Target, a CHAD domain-containing protein from the Pseudomonas syringae group: MQQRQGMLRGLRKTIEKRMDKQWSKLRVAIAEPGHDRHDLRLLIKRVRYAAEAYPELSHQPKNMQARLKAAQGELGDWHDHLQWLAQAAEQPDLAPCIAGWQIGIVRAERKAEASLKRLAKACF

Starting nanobody (VHH): EVQLVESGGGLVQAGGSLRLSCAASGSIVLFTRMGWYRQAPGKQRVVVASIWRSGITGYSNSVKGRFTISRDNAKNTVYLQMNSLKPEDTAVYYCWLYDFPKSNYWGQGTQVTVSS

The predicted pose of the binder on its target:
Amino acid sequence: MQQRQGMLRGLRKTIEKRMDKQWSKLRVAIAEPGHDRHDLRLLIKRVRYAAEAYPELSHQPKNMQARLKAAQGELGDWHDHLQWLAQAAEQPDLAPCIAGWQIGIVRAERKAEASLKRLAKACF
Amino acid sequence: EVQLVESGGGLVQAGGSLRLSCAASGSIVLFTRMGWYRQAPGKQRVVVASIWRSGITGYSNSVKGRFTISRDNAKNTVYLQMNSLKPEDTAVYYCWLYDFPKSNYWGQGTQVTVSS
């Protein structure tokens, strides 16, 4: 009985350490000017998943989860525009879409940056 | 295939300025991000500055307020204006370009030497 409680406490501390490490990685990645934003989207997803799986171990404000979700969505939209423009470079029948998608990718970049600034300002 | 041609490196006294240029040519599918990395002797290559297609910039803390990155999308060219140079800025500066789907391209590098 007592050994089982000690093992559960040890597991909890291990999970908390991993979550803290992921948050630290996220903070550094947001601030790094050259960080791959595809990898950043995946890191945000991992941070969200951990917090959703262990909500009692996360003391993050609820607006932090919304900021993570928004940033992931905006980076996803940016990534989608890259894929559409890459397809249009190889398929001439998509040429009429290029002007709109070029406007869209600029907007997506600005929205993603704004979301990342709000996320960083929440003071992990 | 993408080629990056850097220019503007050299020797300068501390407090001086240099302007780096990097022109990209070849089969560029999507012109998204460009930037500059640097590698000091015996150290790892680290980011200096980056710039998005939209013009949004990012800087390492060591160069904020001293360096300015800009780009000319029509010429596929990125610039780095380096002011108030310090001996610690001495490095090989590499032009960097990200072209979708997952291609990172590097220039051959240009030496910047800042003497005290």

The site is mostly helical. One stretch of the target presents W78, L82, L85 and A86, and another presents V106 and the charged E109, R110 and E113. Beside them lies a loop running from E32 to D36, followed by R37 and H38. Both chains are numbered sequentially, without an antibody numbering scheme, and every substitution is in the binder. All structures and changes in binding described here come from computation, not experiment.

The first trial is G58Y in CDR2, where the starting glycine only grazes the target's P33. The substitution is predicted to be neutral and is not kept. The tyrosine merely brushes target A31 and P33. Elsewhere, binder Y37 and W52 gain hydrogen bonds to target E32 and E113, while S50 loses its bond to the loop and W52 leaves R37, so gains and losses may cancel.

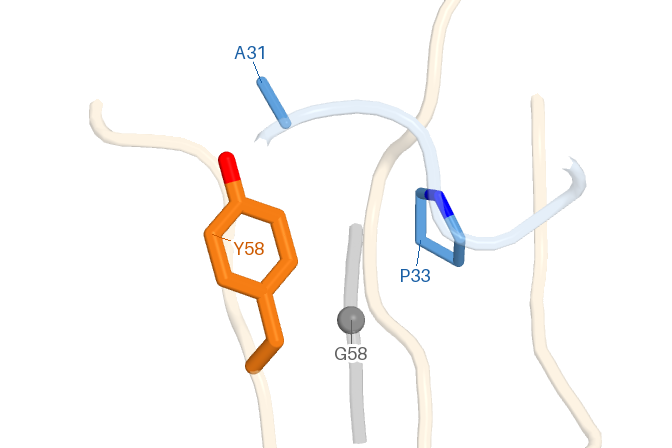
G58Y near target A31 and P33, with the old side chain in gray, the new one in orange and target residues in blue. These views use one predicted model apiece and draw its polar contacts as dashes; the text follows the consensus of the predictions, so the two can differ.

Next comes T32F/R53P/S54K/Y59F. In CDR1, T32 rests on target L82. In CDR2, R53 and Y59 touch the target only lightly, while S54 lies against V106 and hydrogen-bonds to E109. The set is expected to reduce affinity sharply, and the starting design remains the running best. No reliable complex emerges. Losing the serine hydroxyl or constraining CDR2 with proline could be responsible, but the effects cannot be separated.

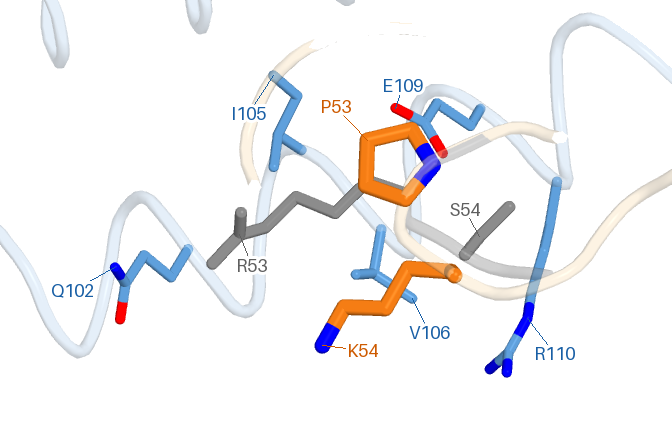
S54K and R53P overlaid on the earlier pose, with target Q102, I105, V106, E109 and R110.

R53V on its own replaces an arginine that skims target Q102, I105 and E109. It is predicted to boost binding greatly and becomes the running best. Position 53 now makes a backbone hydrogen bond with E109, and binder F31 settles against Q102. A compact, branched side chain probably lets CDR2 sit more snugly on this helix than a long, flexible one that contributes little.

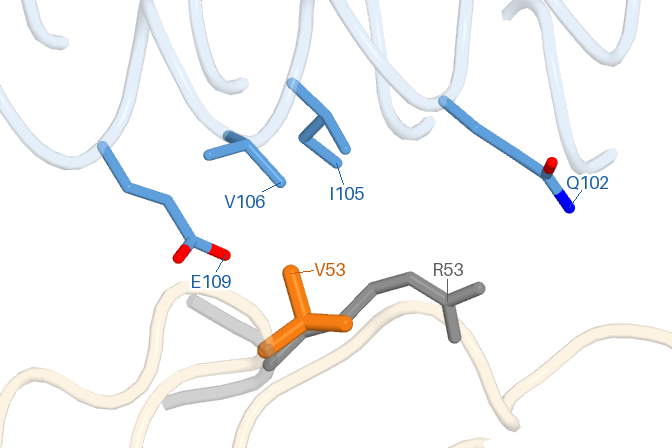
R53V beside target Q102, I105, V106 and E109.

R33K/V53L/I56L/Y98M alters all three CDRs. Binder R33 hydrogen-bonds to the backbone of target G34 and H35, V53 bonds to E109, I56 lies on R110 and E113, and Y98 lies on D36 and L82. By the score the variant is far inferior, and it is dropped. Its placement on the target is uncertain. Each exchange looks mild, but similar chemistry does not ensure similar shape or hydrogen bonding.

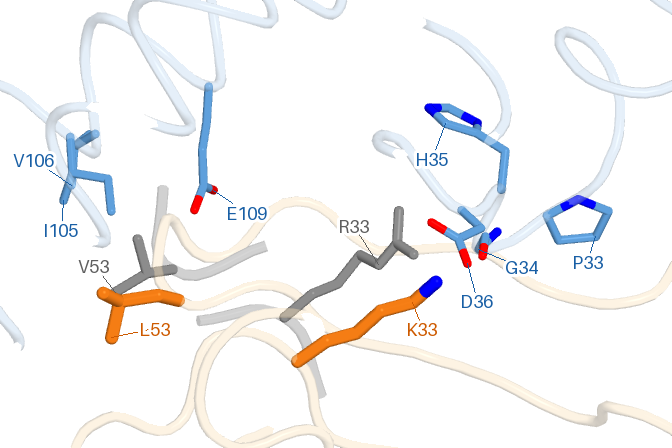
R33K and V53L with target P33 to D36, I105, V106 and E109.

In I28L/F31G/R33K/S50Q, I28 has no lasting target contact, F31 leans on target L85 and Q102, and R33 and S50 both hydrogen-bond to the backbone of the target loop. The combination is predicted to be very harmful and is discarded. With no dependable model of the complex, the cause stays open, though removing an aromatic ring and disturbing the loop contacts are both plausible.

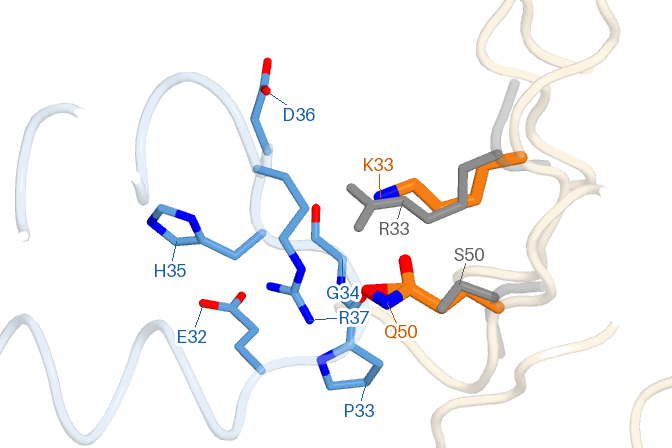
R33K and S50Q beside target residues E32 to R37.

R33Q removes an arginine that bonds to the backbone of target G34 and H35 but also sits near the like charge of target R37. Affinity is expected to fall, so R33 stays. The glutamine only skims G34 through R37, and the F31 contact with Q102 and the V53 bond to E109 disappear. Here the arginine's hydrogen bonds seem to be worth more than relief from repulsion.

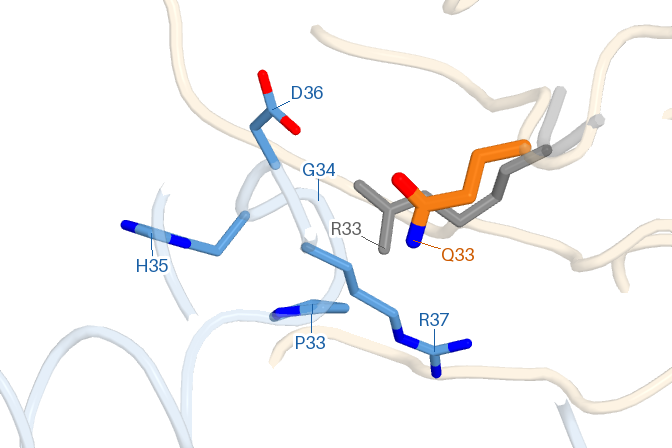
R33Q against target residues P33 to R37.

I28M/S50Y/V53E/S54G changes I28, which lacks a steady partner, along with S50, bonded to the backbone of target P33, and V53 and S54, both bonded to E109. The predicted effect is strongly deleterious, and nothing is carried forward. The model finds no convincing binding mode. A glutamate next to E109 could be repelled, tyrosine could crowd the loop, and glycine has no hydroxyl to offer.

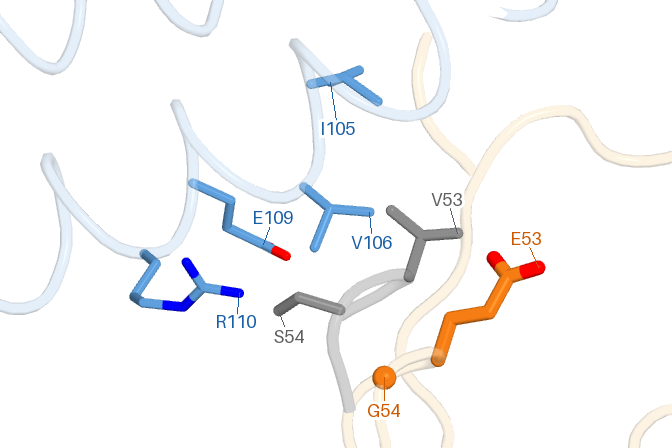
S54G and V53E near target I105, V106, E109 and R110.

G58K puts a long, positive side chain where glycine barely reaches target P33. This is predicted to diminish binding and is not adopted. The lysine packs against P33 and forms a salt bridge with E113, but it also approaches the positive R37. Binder T32 gains packing on L82, while F31 loses Q102 and V53 loses its bond to E109. In this background, the salt bridge apparently does not cover those costs.

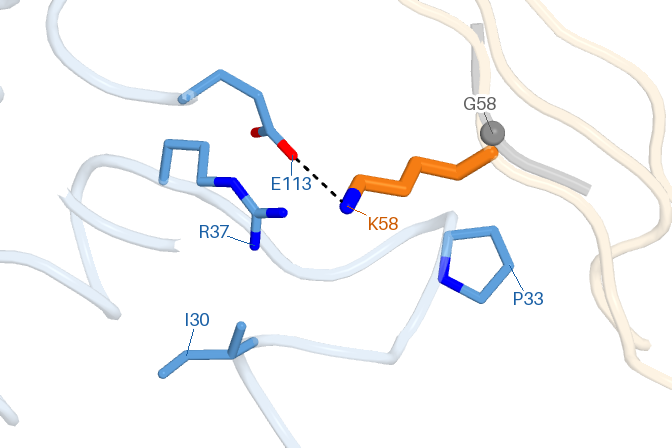
G58K among target I30, P33, R37 and E113.

W52G strips CDR2 of a tryptophan that lies against target R37, W78 and E109. The substitution is predicted to be harmless but no improvement, so the running best stands. Glycine hardly touches E109, yet binder V53 now packs against V106 and S54 against R110. Closer contact by these neighbors may make up for the missing ring.

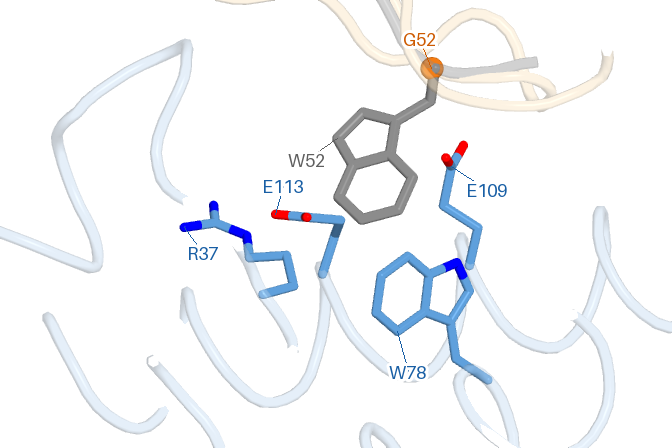
W52G with target R37, W78, E109 and E113.

S50L replaces the CDR2 serine that hydrogen-bonds to the backbone of target P33. A large loss of affinity is expected, and the serine is retained. Leucine packs on P33 without the bond. Binder W52 trades R37 and W78 for P33, and F31 loses Q102, although T32 and S54 gain contacts. The likely explanation is that a bulkier, nonpolar residue here both forfeits the hydrogen bond and shifts the surrounding interface.

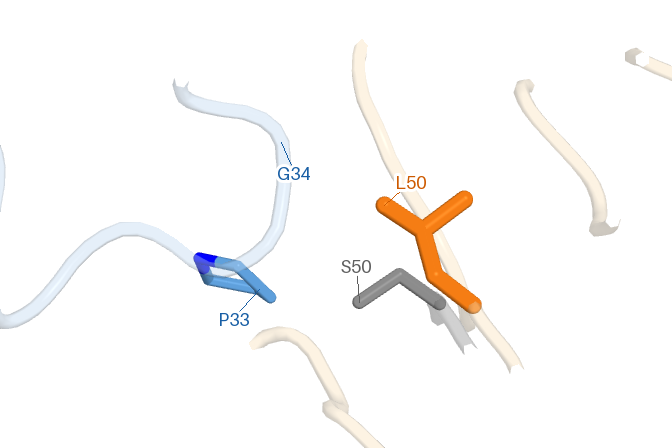
S50L next to target P33 and G34.

I28S/I56V/G58A/F100G combines changes at I28, with no steady contact, I56 on target R110 and E113, G58 at the edge of P33, and CDR3's F100 on H79, L82 and Q83. The result is inferior by the score and is set aside. G100 only brushes D36 and L82, and V56 keeps E113 but not R110, while A58 and P101 pick up packing on P33 and H38. Losing the phenylalanine's broad surface is a likely cost, though it is not tested alone.

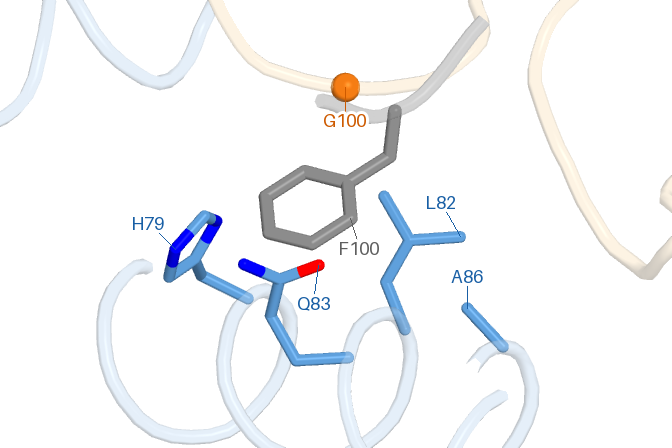
F100G facing target H79, L82, Q83 and A86.

The next trial is T32V/R33Q/G58K/Y98R. In the running best, T32 and G58 lightly touch target L82 and P33 respectively, R33 bonds to the backbone of G34 and H35, and Y98 rests on D36 and L82. Together the substitutions are predicted to be beneficial, and all four enter the running best. R98 takes over the bonds to G34 and H35 and adds a salt bridge with D36. V32 packs on W78 and L82, Q33 bonds to the P33 backbone, and K58 pairs with E113, though still near R37. R33Q and G58K were each unfavorable alone, so context matters. One reading is that R98 fills the role R33 gives up, from a position better matched to the acidic D36.

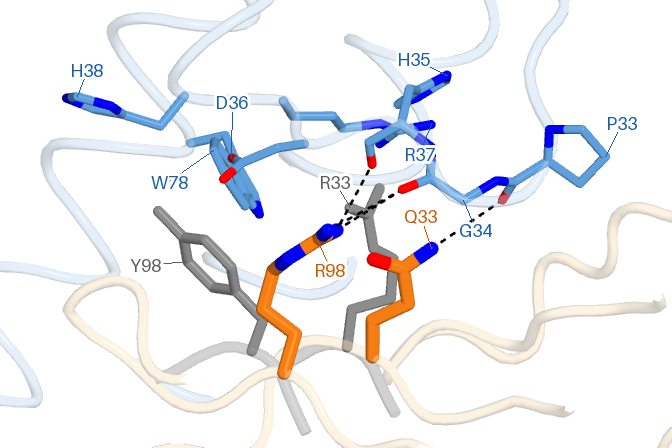
Y98R and R33Q with target P33 to H38 and W78.

S50I/K58R/F100W/K102Y starts from S50 bonded to the target P33 backbone, K58 paired with E113, F100 on L82, Q83 and A86, and CDR3's K102 paired with D39. It is predicted to be harmful and is not kept. R58 retains the salt bridge, W100 covers the same residues, and Y102 bonds to H38 and H79 instead of D39. However, I50 scarcely touches the loop, and Q33 and R98 lose their bonds to its backbone. That loosened grip may explain the result.

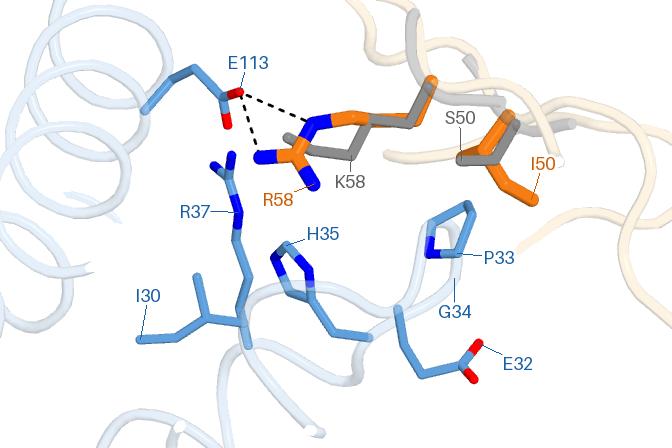
K58R and S50I with target I30, E32 to H35, R37 and E113.

W52G is tried again in the new background, where the tryptophan rests on target H35 and E109. Predicted binding is essentially unchanged, and the running best keeps W52. As before, V53 closes on V106 and S54 on R110. Binder Q33 loses its bond to P33, while K58 is no longer close to R37. These shifts seem to balance, suggesting that the ring is dispensable.

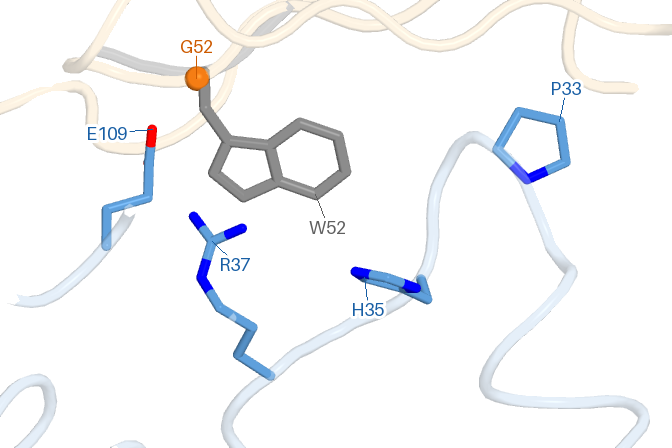
W52G beside target P33, H35, R37 and E109.

V32A/V53Q/S54P/F100V acts on both helical patches. V32 packs on target W78 and L82, F100 on L82, Q83 and A86, V53 lightly meets V106 and E109, and S54 bonds to E109 and R110. The variant is expected to reduce affinity severely and is dropped. No trustworthy pose is obtained. Smaller side chains probably cover L82 less well, and proline lacks both serine's hydroxyl and its backbone NH.

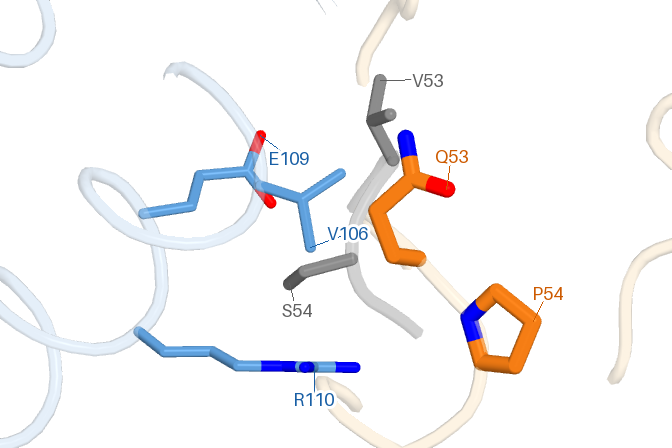
S54P and V53Q overlaid on the earlier pose, with target V106, E109 and R110.

In V29L/W52G/D99L/K102S, neither V29 nor D99 has a steady target contact, W52 lies on target H35 and E109, and K102 forms a salt bridge with D39. This set is predicted to enhance affinity and becomes the running best. L29 reaches A89, S102 hydrogen-bonds to D36, and V53 packs on V106. S50 moves its backbone bond from P33 to G34, while Q33 loses its bond to P33 and L30 leaves L82. Since W52G alone was neutral, the gain probably involves the other substitutions. L99 still makes no steady contact, so the interface does not reveal its role.

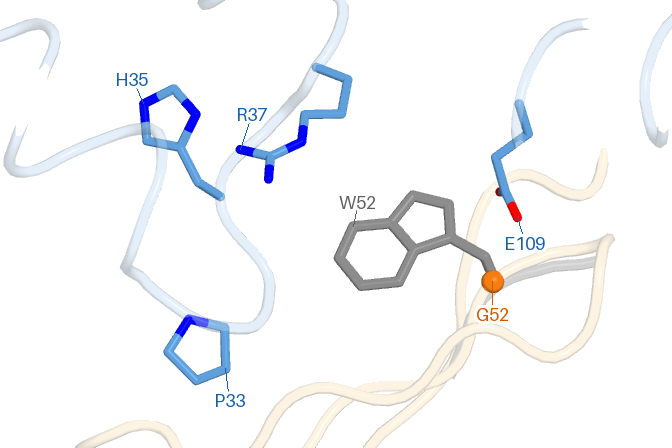
W52G with target P33, H35, R37 and E109.

S102T adds a methyl group to the serine that hydrogen-bonds to target D36. The prediction is for weaker binding, so S102 remains. Threonine makes no lasting contact with the target. Its branch may prevent the hydroxyl from taking up the orientation that D36 requires.

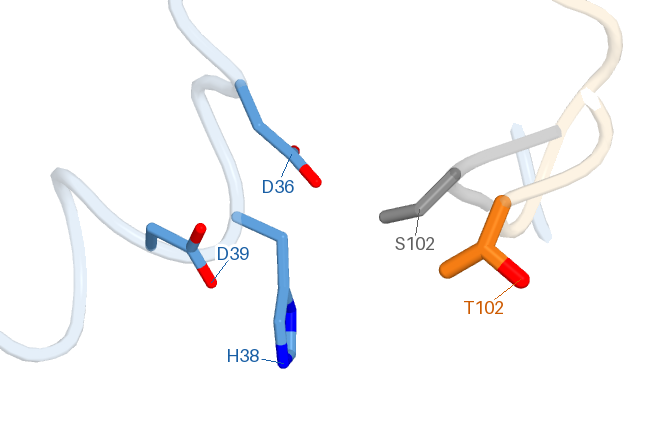
S102T near target D36, H38 and D39.

L30N/S50G/S54T/I56R changes L30, which lies on target L85 and A86, the serines bonded to G34 and E109, and I56, which lies on R110 and E113. Binding is predicted to diminish greatly, and the running best is unchanged. The complex cannot be modelled with confidence. Asparagine is a poor match for a hydrophobic patch and arginine could be repelled by R110, but changing either serine could matter as much.

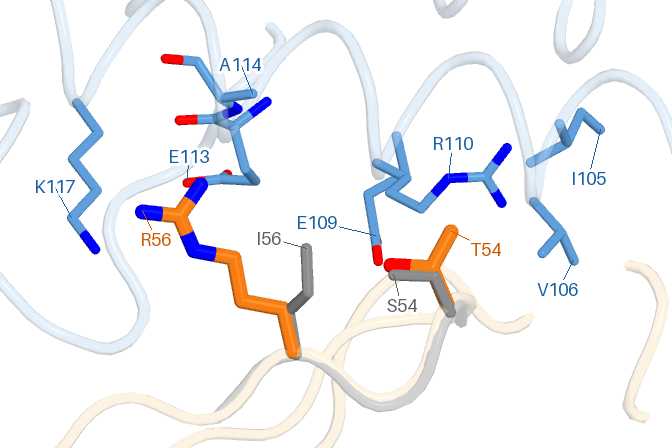
S54T and I56R overlaid on the earlier pose, with target I105, V106, E109, R110, E113, A114 and K117.

G52D/S54G/Y59L/P101V replaces S54, which packs on target V106 and bonds to E109, and three residues with only glancing contacts: G52 at E109, Y59 at P33, and P101 at D36 and H38. It is predicted to be very deleterious and is not adopted. Again there is no reliable pose. Placing an acid near E109 while removing its hydroxyl partner is a plausible cause.

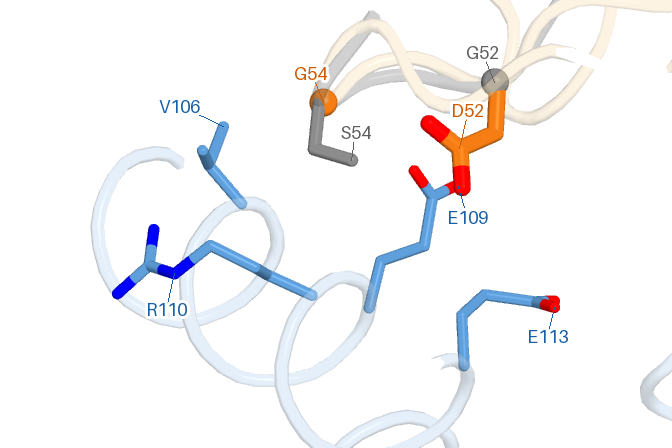
S54G and G52D overlaid on the earlier pose, with target V106, E109, R110 and E113.

The best design overall carries V29L/T32V/R33Q/W52G/R53V/G58K/Y98R/D99L/K102S. It is far superior to the start by the score, and its interface is predicted with confidence.

Final nanobody: EVQLVESGGGLVQAGGSLRLSCAASGSILLFVQMGWYRQAPGKQRVVVASIGVSGITKYSNSVKGRFTISRDNAKNTVYLQMNSLKPEDTAVYYCWLRLFPSSNYWGQGTQVTVSS

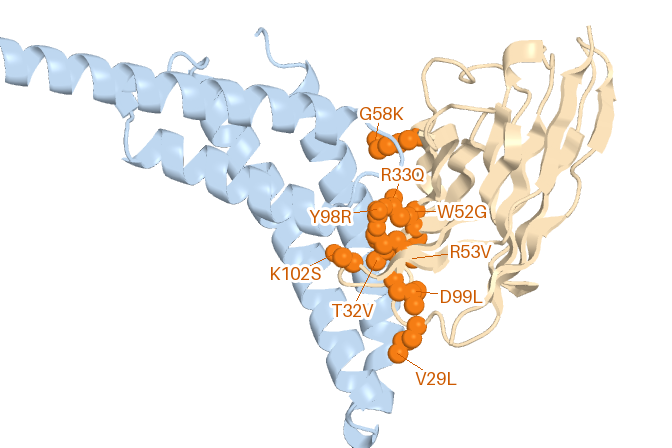
The final complex, with the target in pale blue, the binder in pale orange and side chains that differ from the start as orange spheres.

The predictions favor a binder that holds the target loop and both helical patches. Around target W78, L82, L85, A86 and A89, they favor hydrophobic cover from binder L29, L30, V32 and F100. Against V106 and E109 they favor a compact valine at 53, the clearest single gain, with serine at 54 and isoleucine at 56. Every variant that replaces S54 fares much worse, although each also carries other substitutions.

At the target loop, the favored arrangement is a small serine at binder position 50 to bond to the backbone, with arginine at 98 and serine at 102 to engage D36. Q33 and the K58 salt bridge to E113 are supported only in the company of V32 and R98. Position 52 needs no large side chain. The predictions argue against bulk at 50 and threonine at 102 and, less directly, against acids near E109, proline at 53 or 54, and shrinking the residues that cover L82.